# Nanobody variants against a bacterial cupin type-2 domain-containing protein

Target sequence: MLTKVNVVNEVNALGQLFVYKKIARLNEHVLSVVQVENRTLDFHVHDLSDELFYVIEGSFELETKEGLTKVNQGEFIIVPRNTPHRPVVGKLTKFLMIELEGTLNKENSGDLYED

Starting nanobody, numbered sequentially along the chain: QVQLVESGGGLVQPGGSLRLSCVDSRSILRRYTNNWYRQAPGKERELVAALLTTGGTYYADSVKGRFTISRDNAKNTVYLQMRDLKPEDTAVYYCNLQGGGPFGESPWGQGTQVTVSS

A model of the two together, with the target as the first chain:
Amino acid sequence: MLTKVNVVNEVNALGQLFVYKKIARLNEHVLSVVQVENRTLDFHVHDLSDELFYVIEGSFELETKEGLTKVNQGEFIIVPRNTPHRPVVGKLTKFLMIELEGTLNKENSGDLYED
Amino acid sequence: QVQLVESGGGLVQPGGSLRLSCVDSRSILRRYTNNWYRQAPGKERELVAALLTTGGTYYADSVKGRFTISRDNAKNTVYLQMRDLKPEDTAVYYCNLQGGGPFGESPWGQGTQVTVSS
Repeated sequence: MLTKVNVVNEVNALGQLFVYKKIARLNEHVLSVVQVENRTLDFHVHDLSDELFYVIEGSFELETKEGLTKVNQGEFIIVPRNTPHRPVVGKLTKFLMIELEGTLNKENSGDLYED
Repeated sequence: QVQLVESGGGLVQPGGSLRLSCVDSRSILRRYTNNWYRQAPGKERELVAALLTTGGTYYADSVKGRFTISRDNAKNTVYLQMRDLKPEDTAVYYCNLQGGGPFGESPWGQGTQVTVSS
């Protein structure tokens, strides 16, 4: 039996900022929703997974050494592995994230100590 | 809870060397990217070096060739060896562990001060 997922409903039902919720798995990839407001991350780099940031609602900028790229609602950007980057988020932005399983911590929440 | 403790900072003359240490009490260094960041007063925190989960390394252009990141798993310690230090390397240096999730919480310690002046 196939089960459909409404991504907008999933992200709108989140009760917290900054906490990922897994909504699906596609082969080795995990699909998650998260909402973020008023956060500029430190630059970071990872070597195992590309990361896809899809903007469900709002907008953000992705910064690399080549500058800032604005990503608006309905658009996505893929950050290749081994690319130093940081997201810059002002107003509330709702994301669908896609990356290889194991890229997040054990709970895919970003919390380093849930293992 | 995470306890990352940086040490090894100090005052050094231009051209000098320091080795910073970061000790992780939970023995999880090899599971994550191990980062060194620095922050000068009034500036944004910048990524200086990373020891990636594959064993690869990353260095910011401003420190490449002068800084070396390494890890001793038996001591749960990641190091930043700094050589040929310059006044612009003056900053508070922080270690940090990074999983794959950019939006999750990652607490910061107090850091260790490095001051390069004559």

All structures and binding effects described here were computed rather than measured.

## 1. R31Q/Y58L

R31Q/Y58L gave a large predicted loss, so the starting design remained the incumbent. Binder Y58 in CDR2 had rested against target V45 and P84, whereas R31 in CDR1 had only grazed target D115. The variant could not be placed reliably, leaving the cause unresolved.

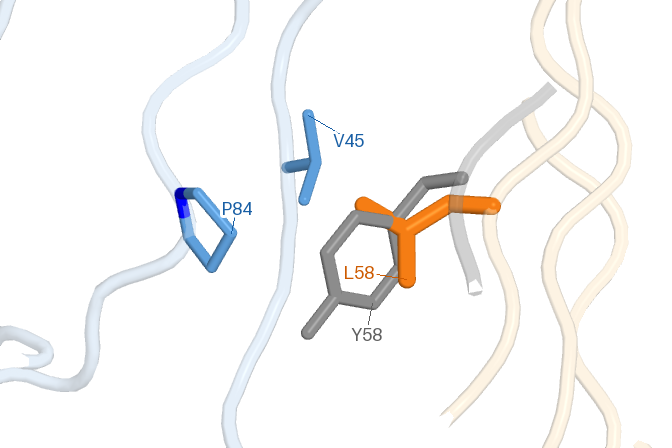
Y58L beside target V45 and P84, with the old side chain gray, the new one orange and target residues blue. These views use one predicted model apiece and draw its polar contacts as dashes; the text counts only contacts that most of the models share.

## 2. L97I/G101D

Predicted affinity was essentially unchanged by L97I/G101D, which was not retained. In CDR3, I97 remained peripheral, while D101 gained a hydrogen bond to target Y20 and contact with target L104 and G110. Binder F103 lost contact with target M97, possibly offsetting these additions.

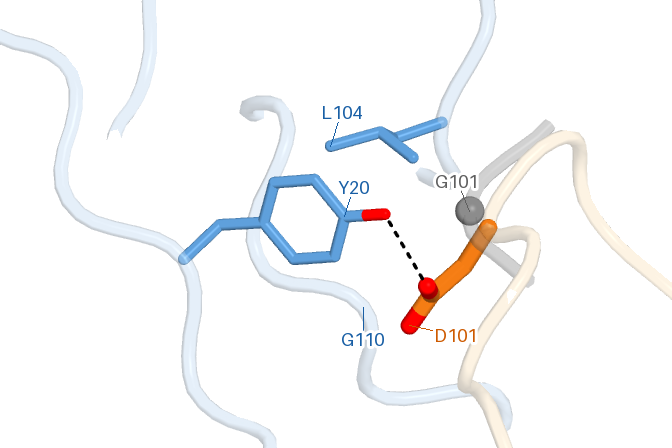
G101D with target Y20, L104 and G110.

## 3. T53I/P102Y

T53I/P102Y increased predicted affinity and became the incumbent. Binder P102 had contacted target L41, E51 and F53. Tyrosine kept these partners, reached target H44, H85 and P87, and hydrogen-bonded to E51 and H85, suggesting that a ring with a polar tip suited this partly polar pocket. In CDR2, I53 lost the side-chain hydrogen bond to target D47 but kept the backbone one. Neither change was tested alone.

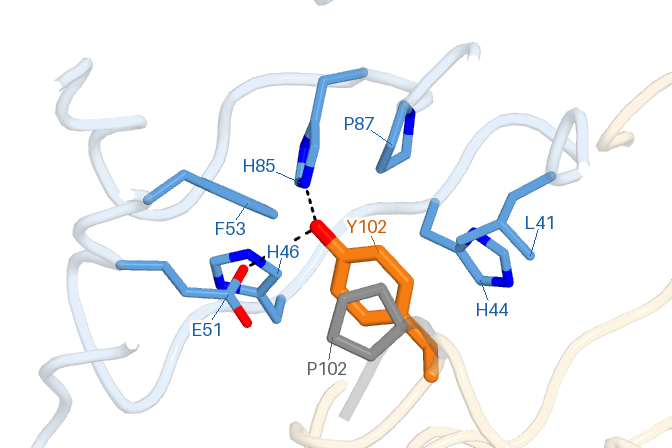
P102Y among target L41, H44, E51, F53 and H85.

## 4. G100R/G101K/E105P

A predicted gain followed G100R/G101K/E105P, and all three CDR3 changes were carried forward. R100 traded glycine's backbone hydrogen bond with target T103 for a salt bridge to target E99, although it lay near the like-charged target K22. K101 contacted target Y20 and D111 and formed a salt bridge with E114, where glycine had made only glancing contacts. P105 met target Y113. Added positive charge plausibly complemented this acidic region.

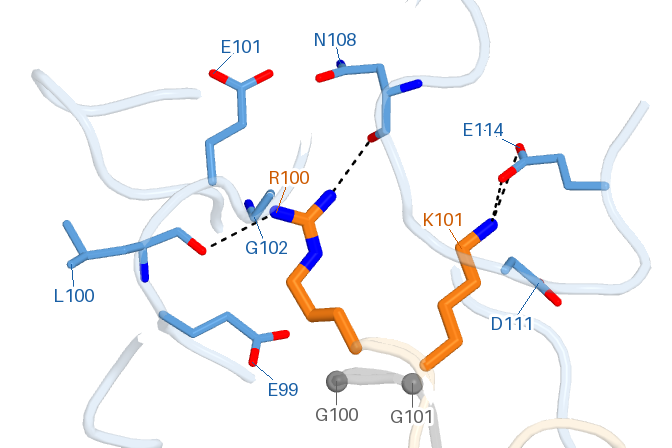
G100R/G101K near target E99, D111 and E114.

## 5. Y32T/G104A

Predicted affinity rose with Y32T/G104A, making it the incumbent. Shortening binder Y32 removed its contacts with target G110, D111 and L112, and A104 lost glycine's backbone hydrogen bond to target R39. Binder Y102 acquired a backbone bond to R39 and P105 met target F18, while K101 lost its salt bridge to target E114. CDR3 may have settled more favorably, but the contacts did not clearly explain the gain.

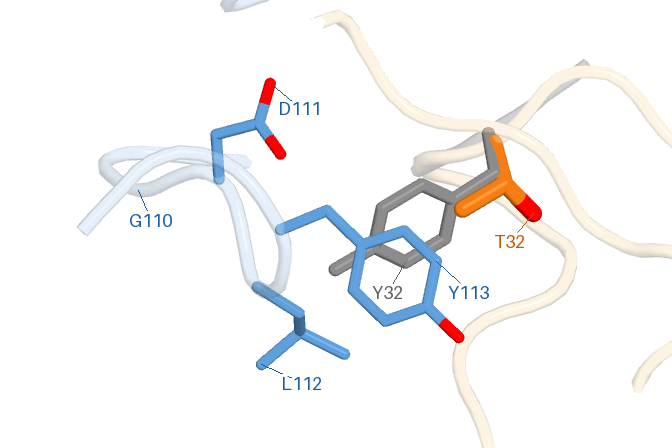
Y32T beside target G110, D111, L112 and Y113.

## 6. R26K/T54N

R26K/T54N lowered predicted affinity and was dropped. Binder N54 still hydrogen-bonded to target D47 but lacked threonine's contact with target L48, and K26 lost a marginal contact with target L112. The binder Y102 bond to target R39 and the P105 contact with target F18 also disappeared, so the cost may not have been local.

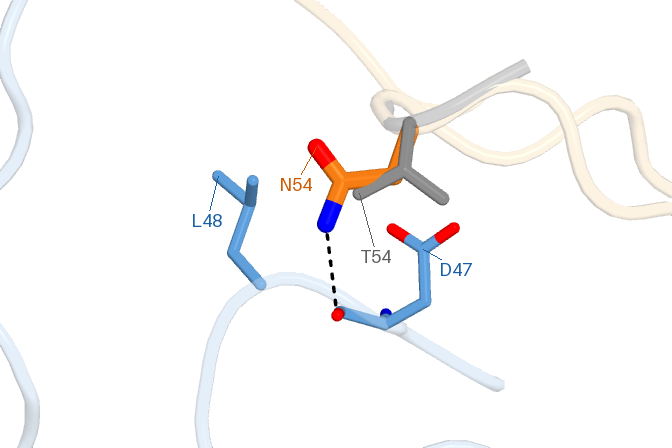
T54N with target D47 and L48.

## 7. I53K/K101M/A104I

I53K/K101M/A104I was predicted to be harmful. Binder M101 stayed against target Y20 but could not maintain the salt bridge that lysine made with target D115 in the incumbent. K53 exchanged the backbone bond to target D47 for contact with L48. The larger I104 reached target F18, G110 and L112, apparently without compensating for the lost polar interactions.

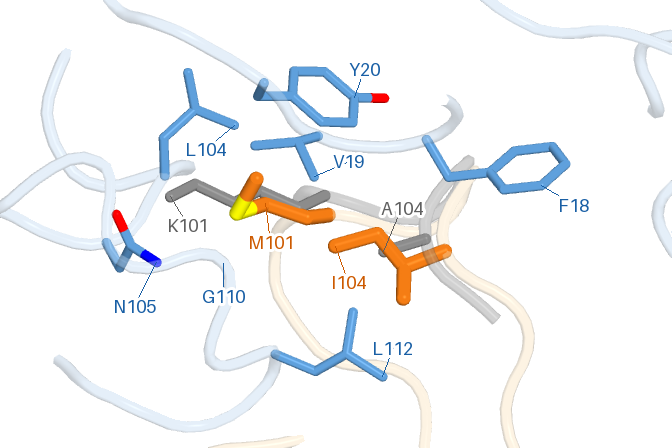
K101M/A104I near target F18, Y20, G110 and L112.

## 8. Y58F/Y102H

Predicted affinity decreased with Y58F/Y102H. Binder F58 preserved the contacts with target V45 and P84. H102 hydrogen-bonded to target H44, H46 and E51 but no longer reached L41 or F53. The added hydrogen bonds may have been a poor exchange for tyrosine's hydrophobic contacts.

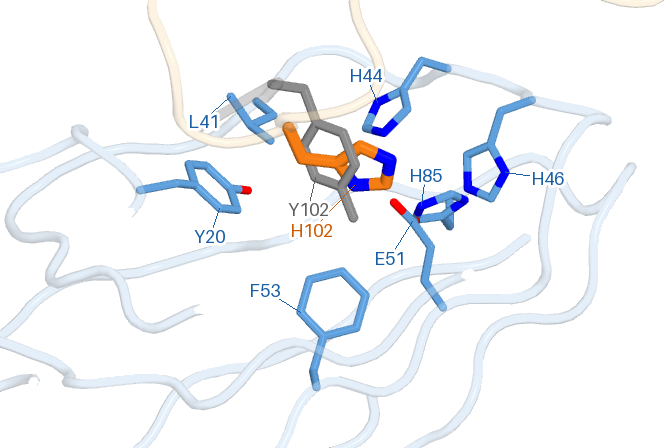
Y102H among target L41, H44, H46, E51 and F53.

## 9. S27W/I28V/F103Y

S27W/I28V/F103Y produced a large predicted loss. Binder positions 27 and 28 had no persistent target contact before or after. F103 had occupied a hydrophobic pocket formed by target Y20, V34, V36, L41, F53, P87 and F95. Tyrosine lost V34, F95 and the backbone bonds to target Y20 and R39, suggesting that the pocket accommodated the hydroxyl poorly.

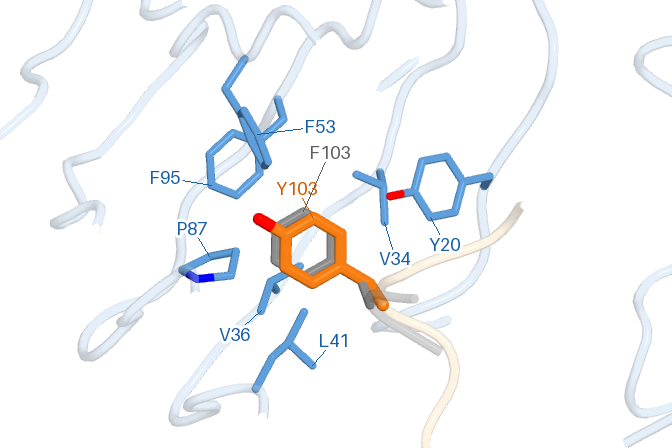
F103Y with target Y20, V34, V36, F53 and F95.

## 10. I53V/Y58W/L97V

With I53V/Y58W/L97V, predicted affinity fell. Binder V53 and W58 kept their predecessors' partners, and V97 gained contact with target Y113. The visible losses lay elsewhere, between binder Y102 and target R39 and between framework W108 and target D42, and could not be traced to one change.

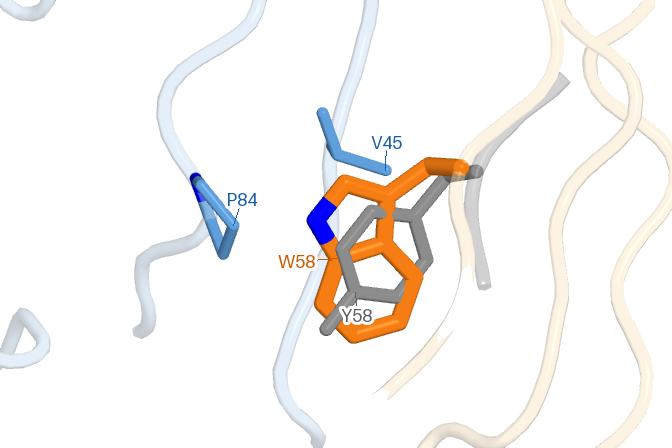
Y58W beside target V45 and P84.

## 11. G55I/R100M

Predicted affinity fell sharply with G55I/R100M. Binder M100 contacted target S49 and E99 but lacked the hydrogen bonds that R100 made to target L100 and E114 in the incumbent. I55, like glycine, only brushed target D47. Either the loss of charge or a branched residue constraining the CDR2 turn could have been responsible.

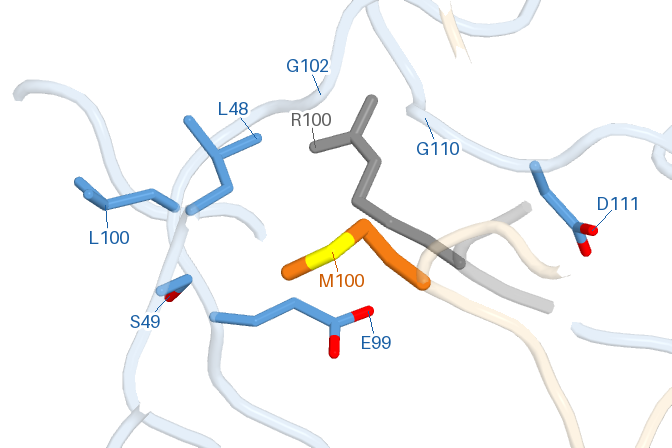
R100M near target S49, E99 and L100.

## 12. S27V/I28F/I53P

S27V/I28F/I53P was predicted to be strongly harmful. Binder P53 contacted target L48 and L104 but lost the backbone bond to D47, consistent with proline's lack of an amide hydrogen. It may also have distorted CDR2. Binder V27 and F28 gained only fleeting contacts.

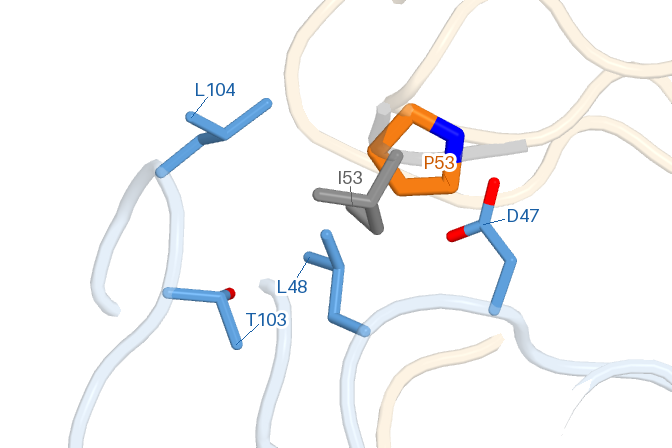
I53P with target D47, L48, T103 and L104.

## 13. Y102Q/F103E

A large predicted loss accompanied Y102Q/F103E, and the binder shifted position. Its Q102 merely grazed target Y20, and E103 had no lasting partner. Both pocket-filling rings were gone, and burying a carboxylate among the hydrophobic neighbors of binder F103 would probably have been costly.

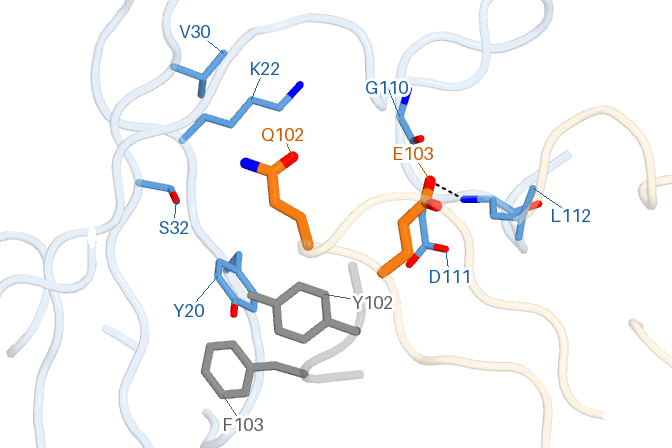
Y102Q/F103E near target Y20, K22 and S32, with the old binder superimposed on the new pose.

## 14. R26I/I28K

R26I/I28K was predicted to be harmless but offered no gain, so the incumbent stood. Neither new residue engaged the target, and the old ones had hardly done so. Binder R31 and K101 added contacts with target D111 and D115, respectively. This part of CDR1 appeared tolerant.

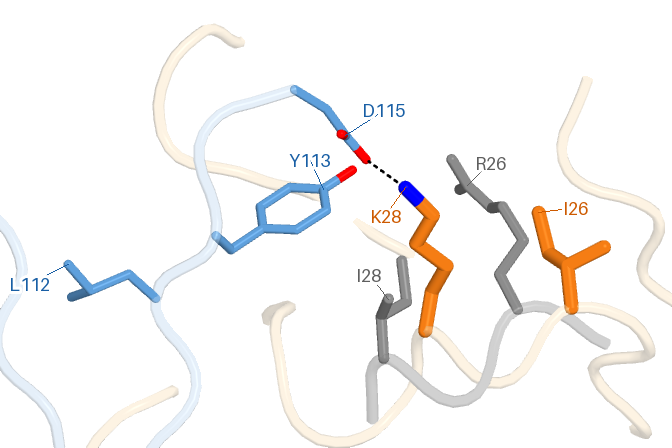
R26I/I28K near target L112, Y113 and D115.

## 15. L52W/Y58A/Y102N

L52W/Y58A/Y102N caused a steep decrease in predicted affinity, and no dependable binding arrangement emerged. Binder L52 and Y58 had both covered target V45, while Y102 had filled the pocket beside target E51. Enlarging the first and shrinking the others probably disturbed both regions.

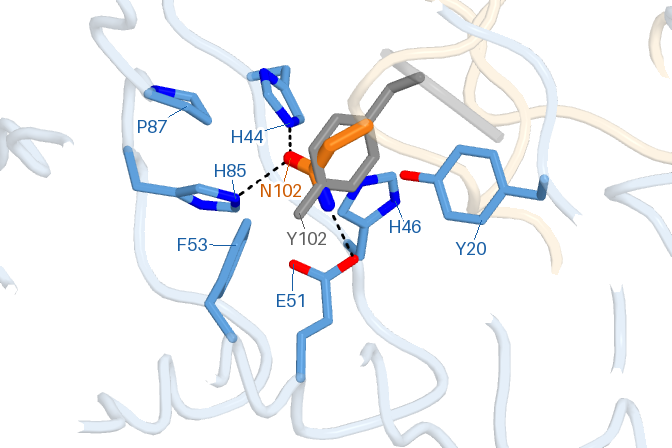
Y102N with target H44, H46, E51 and F53.

## 16. I28S/Y102W/A104M

Predicted affinity declined with I28S/Y102W/A104M. Binder W102 lost target H44, H46 and E51 and moved toward P87, V89, F95 and M97. Binder F103 lost target L41 and P87, suggesting that the two rings competed for space. S28 gained contact with target L112, and M104 stayed marginal.

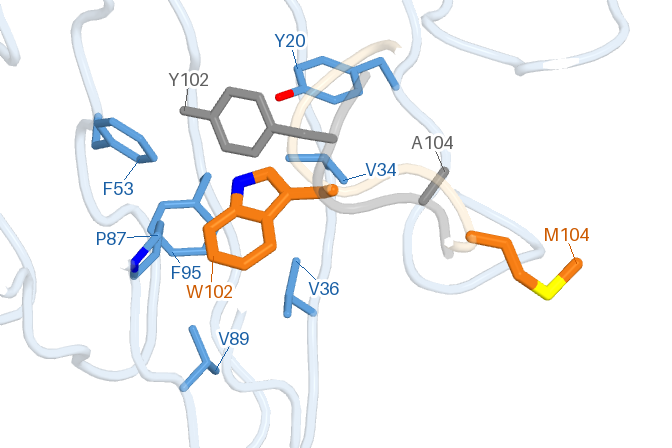
Y102W/A104M near target F53, P87, V89 and F95.

## 17. L52N/Y58F

The predicted loss from L52N/Y58F was large. Binder N52 hydrogen-bonded to target D47 but gave up leucine's contact with V45, and binder T54 lost its backbone bond to D47. F58 again kept tyrosine's partners. The loss was larger than with Y58F/Y102H, which tentatively implicated position 52.

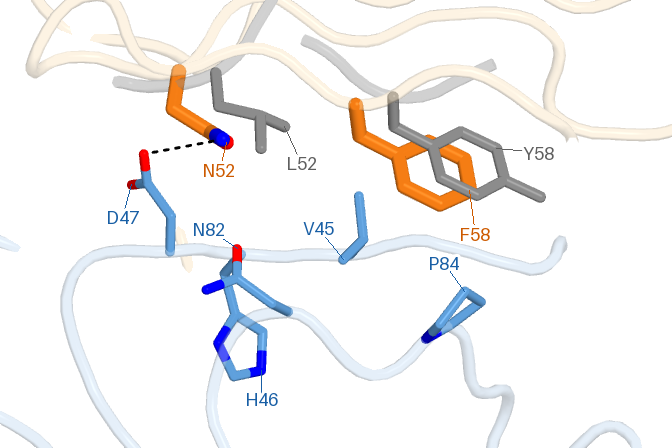
L52N/Y58F with target V45, D47 and P84.

## 18. L52I/A104P

L52I/A104P markedly reduced predicted affinity. Although hydrophobic, binder I52 also lost target V45, and T54 again lost its backbone bond to target D47, suggesting that leucine's shape mattered. P104 contacted target F18 but may have constrained CDR3, where Y102 lost its bond to target R39.

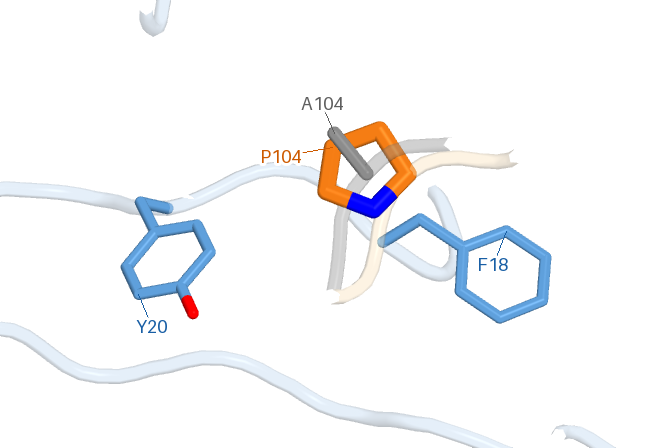
A104P beside target F18 and Y20.

## 19. R26W/T54W

R26W/T54W resulted in a predicted loss. Binder W54 kept the backbone bond to target D47 and contact with L48 but lost threonine's side-chain hydrogen bond to D47, a possible cause. W26 found no partner. Binder R31 gained a salt bridge to target D111, while Y102 lost its bond to target R39.

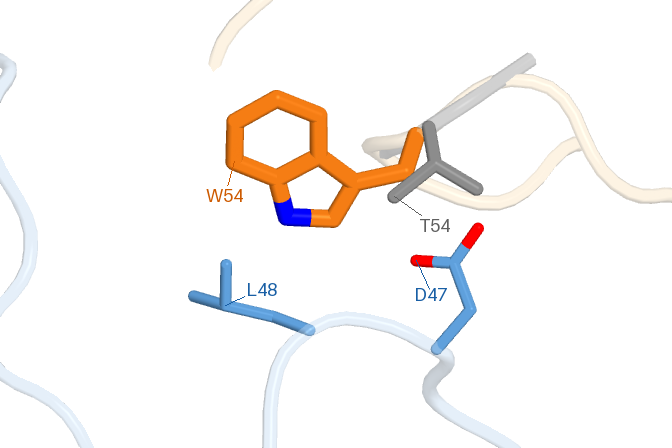
T54W with target D47 and L48.

## Final design and target preferences

The best design was variant 5, carrying Y32T/T53I/G100R/G101K/P102Y/G104A/E105P. It showed a large predicted gain over the start, with moderate confidence in the modelled interface.

Final sequence: QVQLVESGGGLVQPGGSLRLSCVDSRSILRRTTNNWYRQAPGKERELVAALLITGGTYYADSVKGRFTISRDNAKNTVYLQMRDLKPEDTAVYYCNLQGRKYFAPSPWGQGTQVTVSS

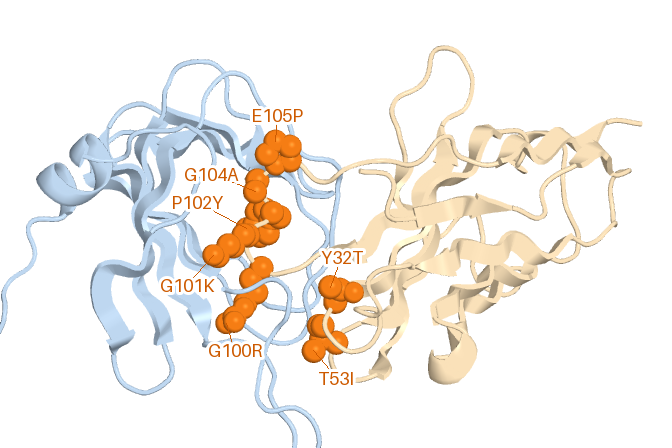
The final complex, with the target pale blue, the binder pale orange and side chains differing from the start as orange spheres.

The predictions favored two adjacent rings in CDR3: phenylalanine at 103 for the hydrophobic pocket around target V34, V36 and F95, and tyrosine at 102, spanning target L41 and F53 while hydrogen-bonding to E51. They also favored basic residues at binder 100 and 101, near the target's acidic C-terminal region, and alanine at 104.

In CDR2, the preferred arrangement placed L52 and Y58 over target V45, with the backbone of position 53 and the small, hydroxyl-bearing T54 bonding to target D47. Untested framework residues completed the modelled interface: Y37, R45, L47 and W108 met target D42 through H44, and E44 paired with target R86. Binder positions 26 and 28 appeared more permissive.

The predictions argued against polar groups at binder 103, smaller or bulkier replacements for Y102, methionine at 100 or 101, proline at 53 and replacement of L52. Because every variant combined changes, these position-specific preferences remained inferences.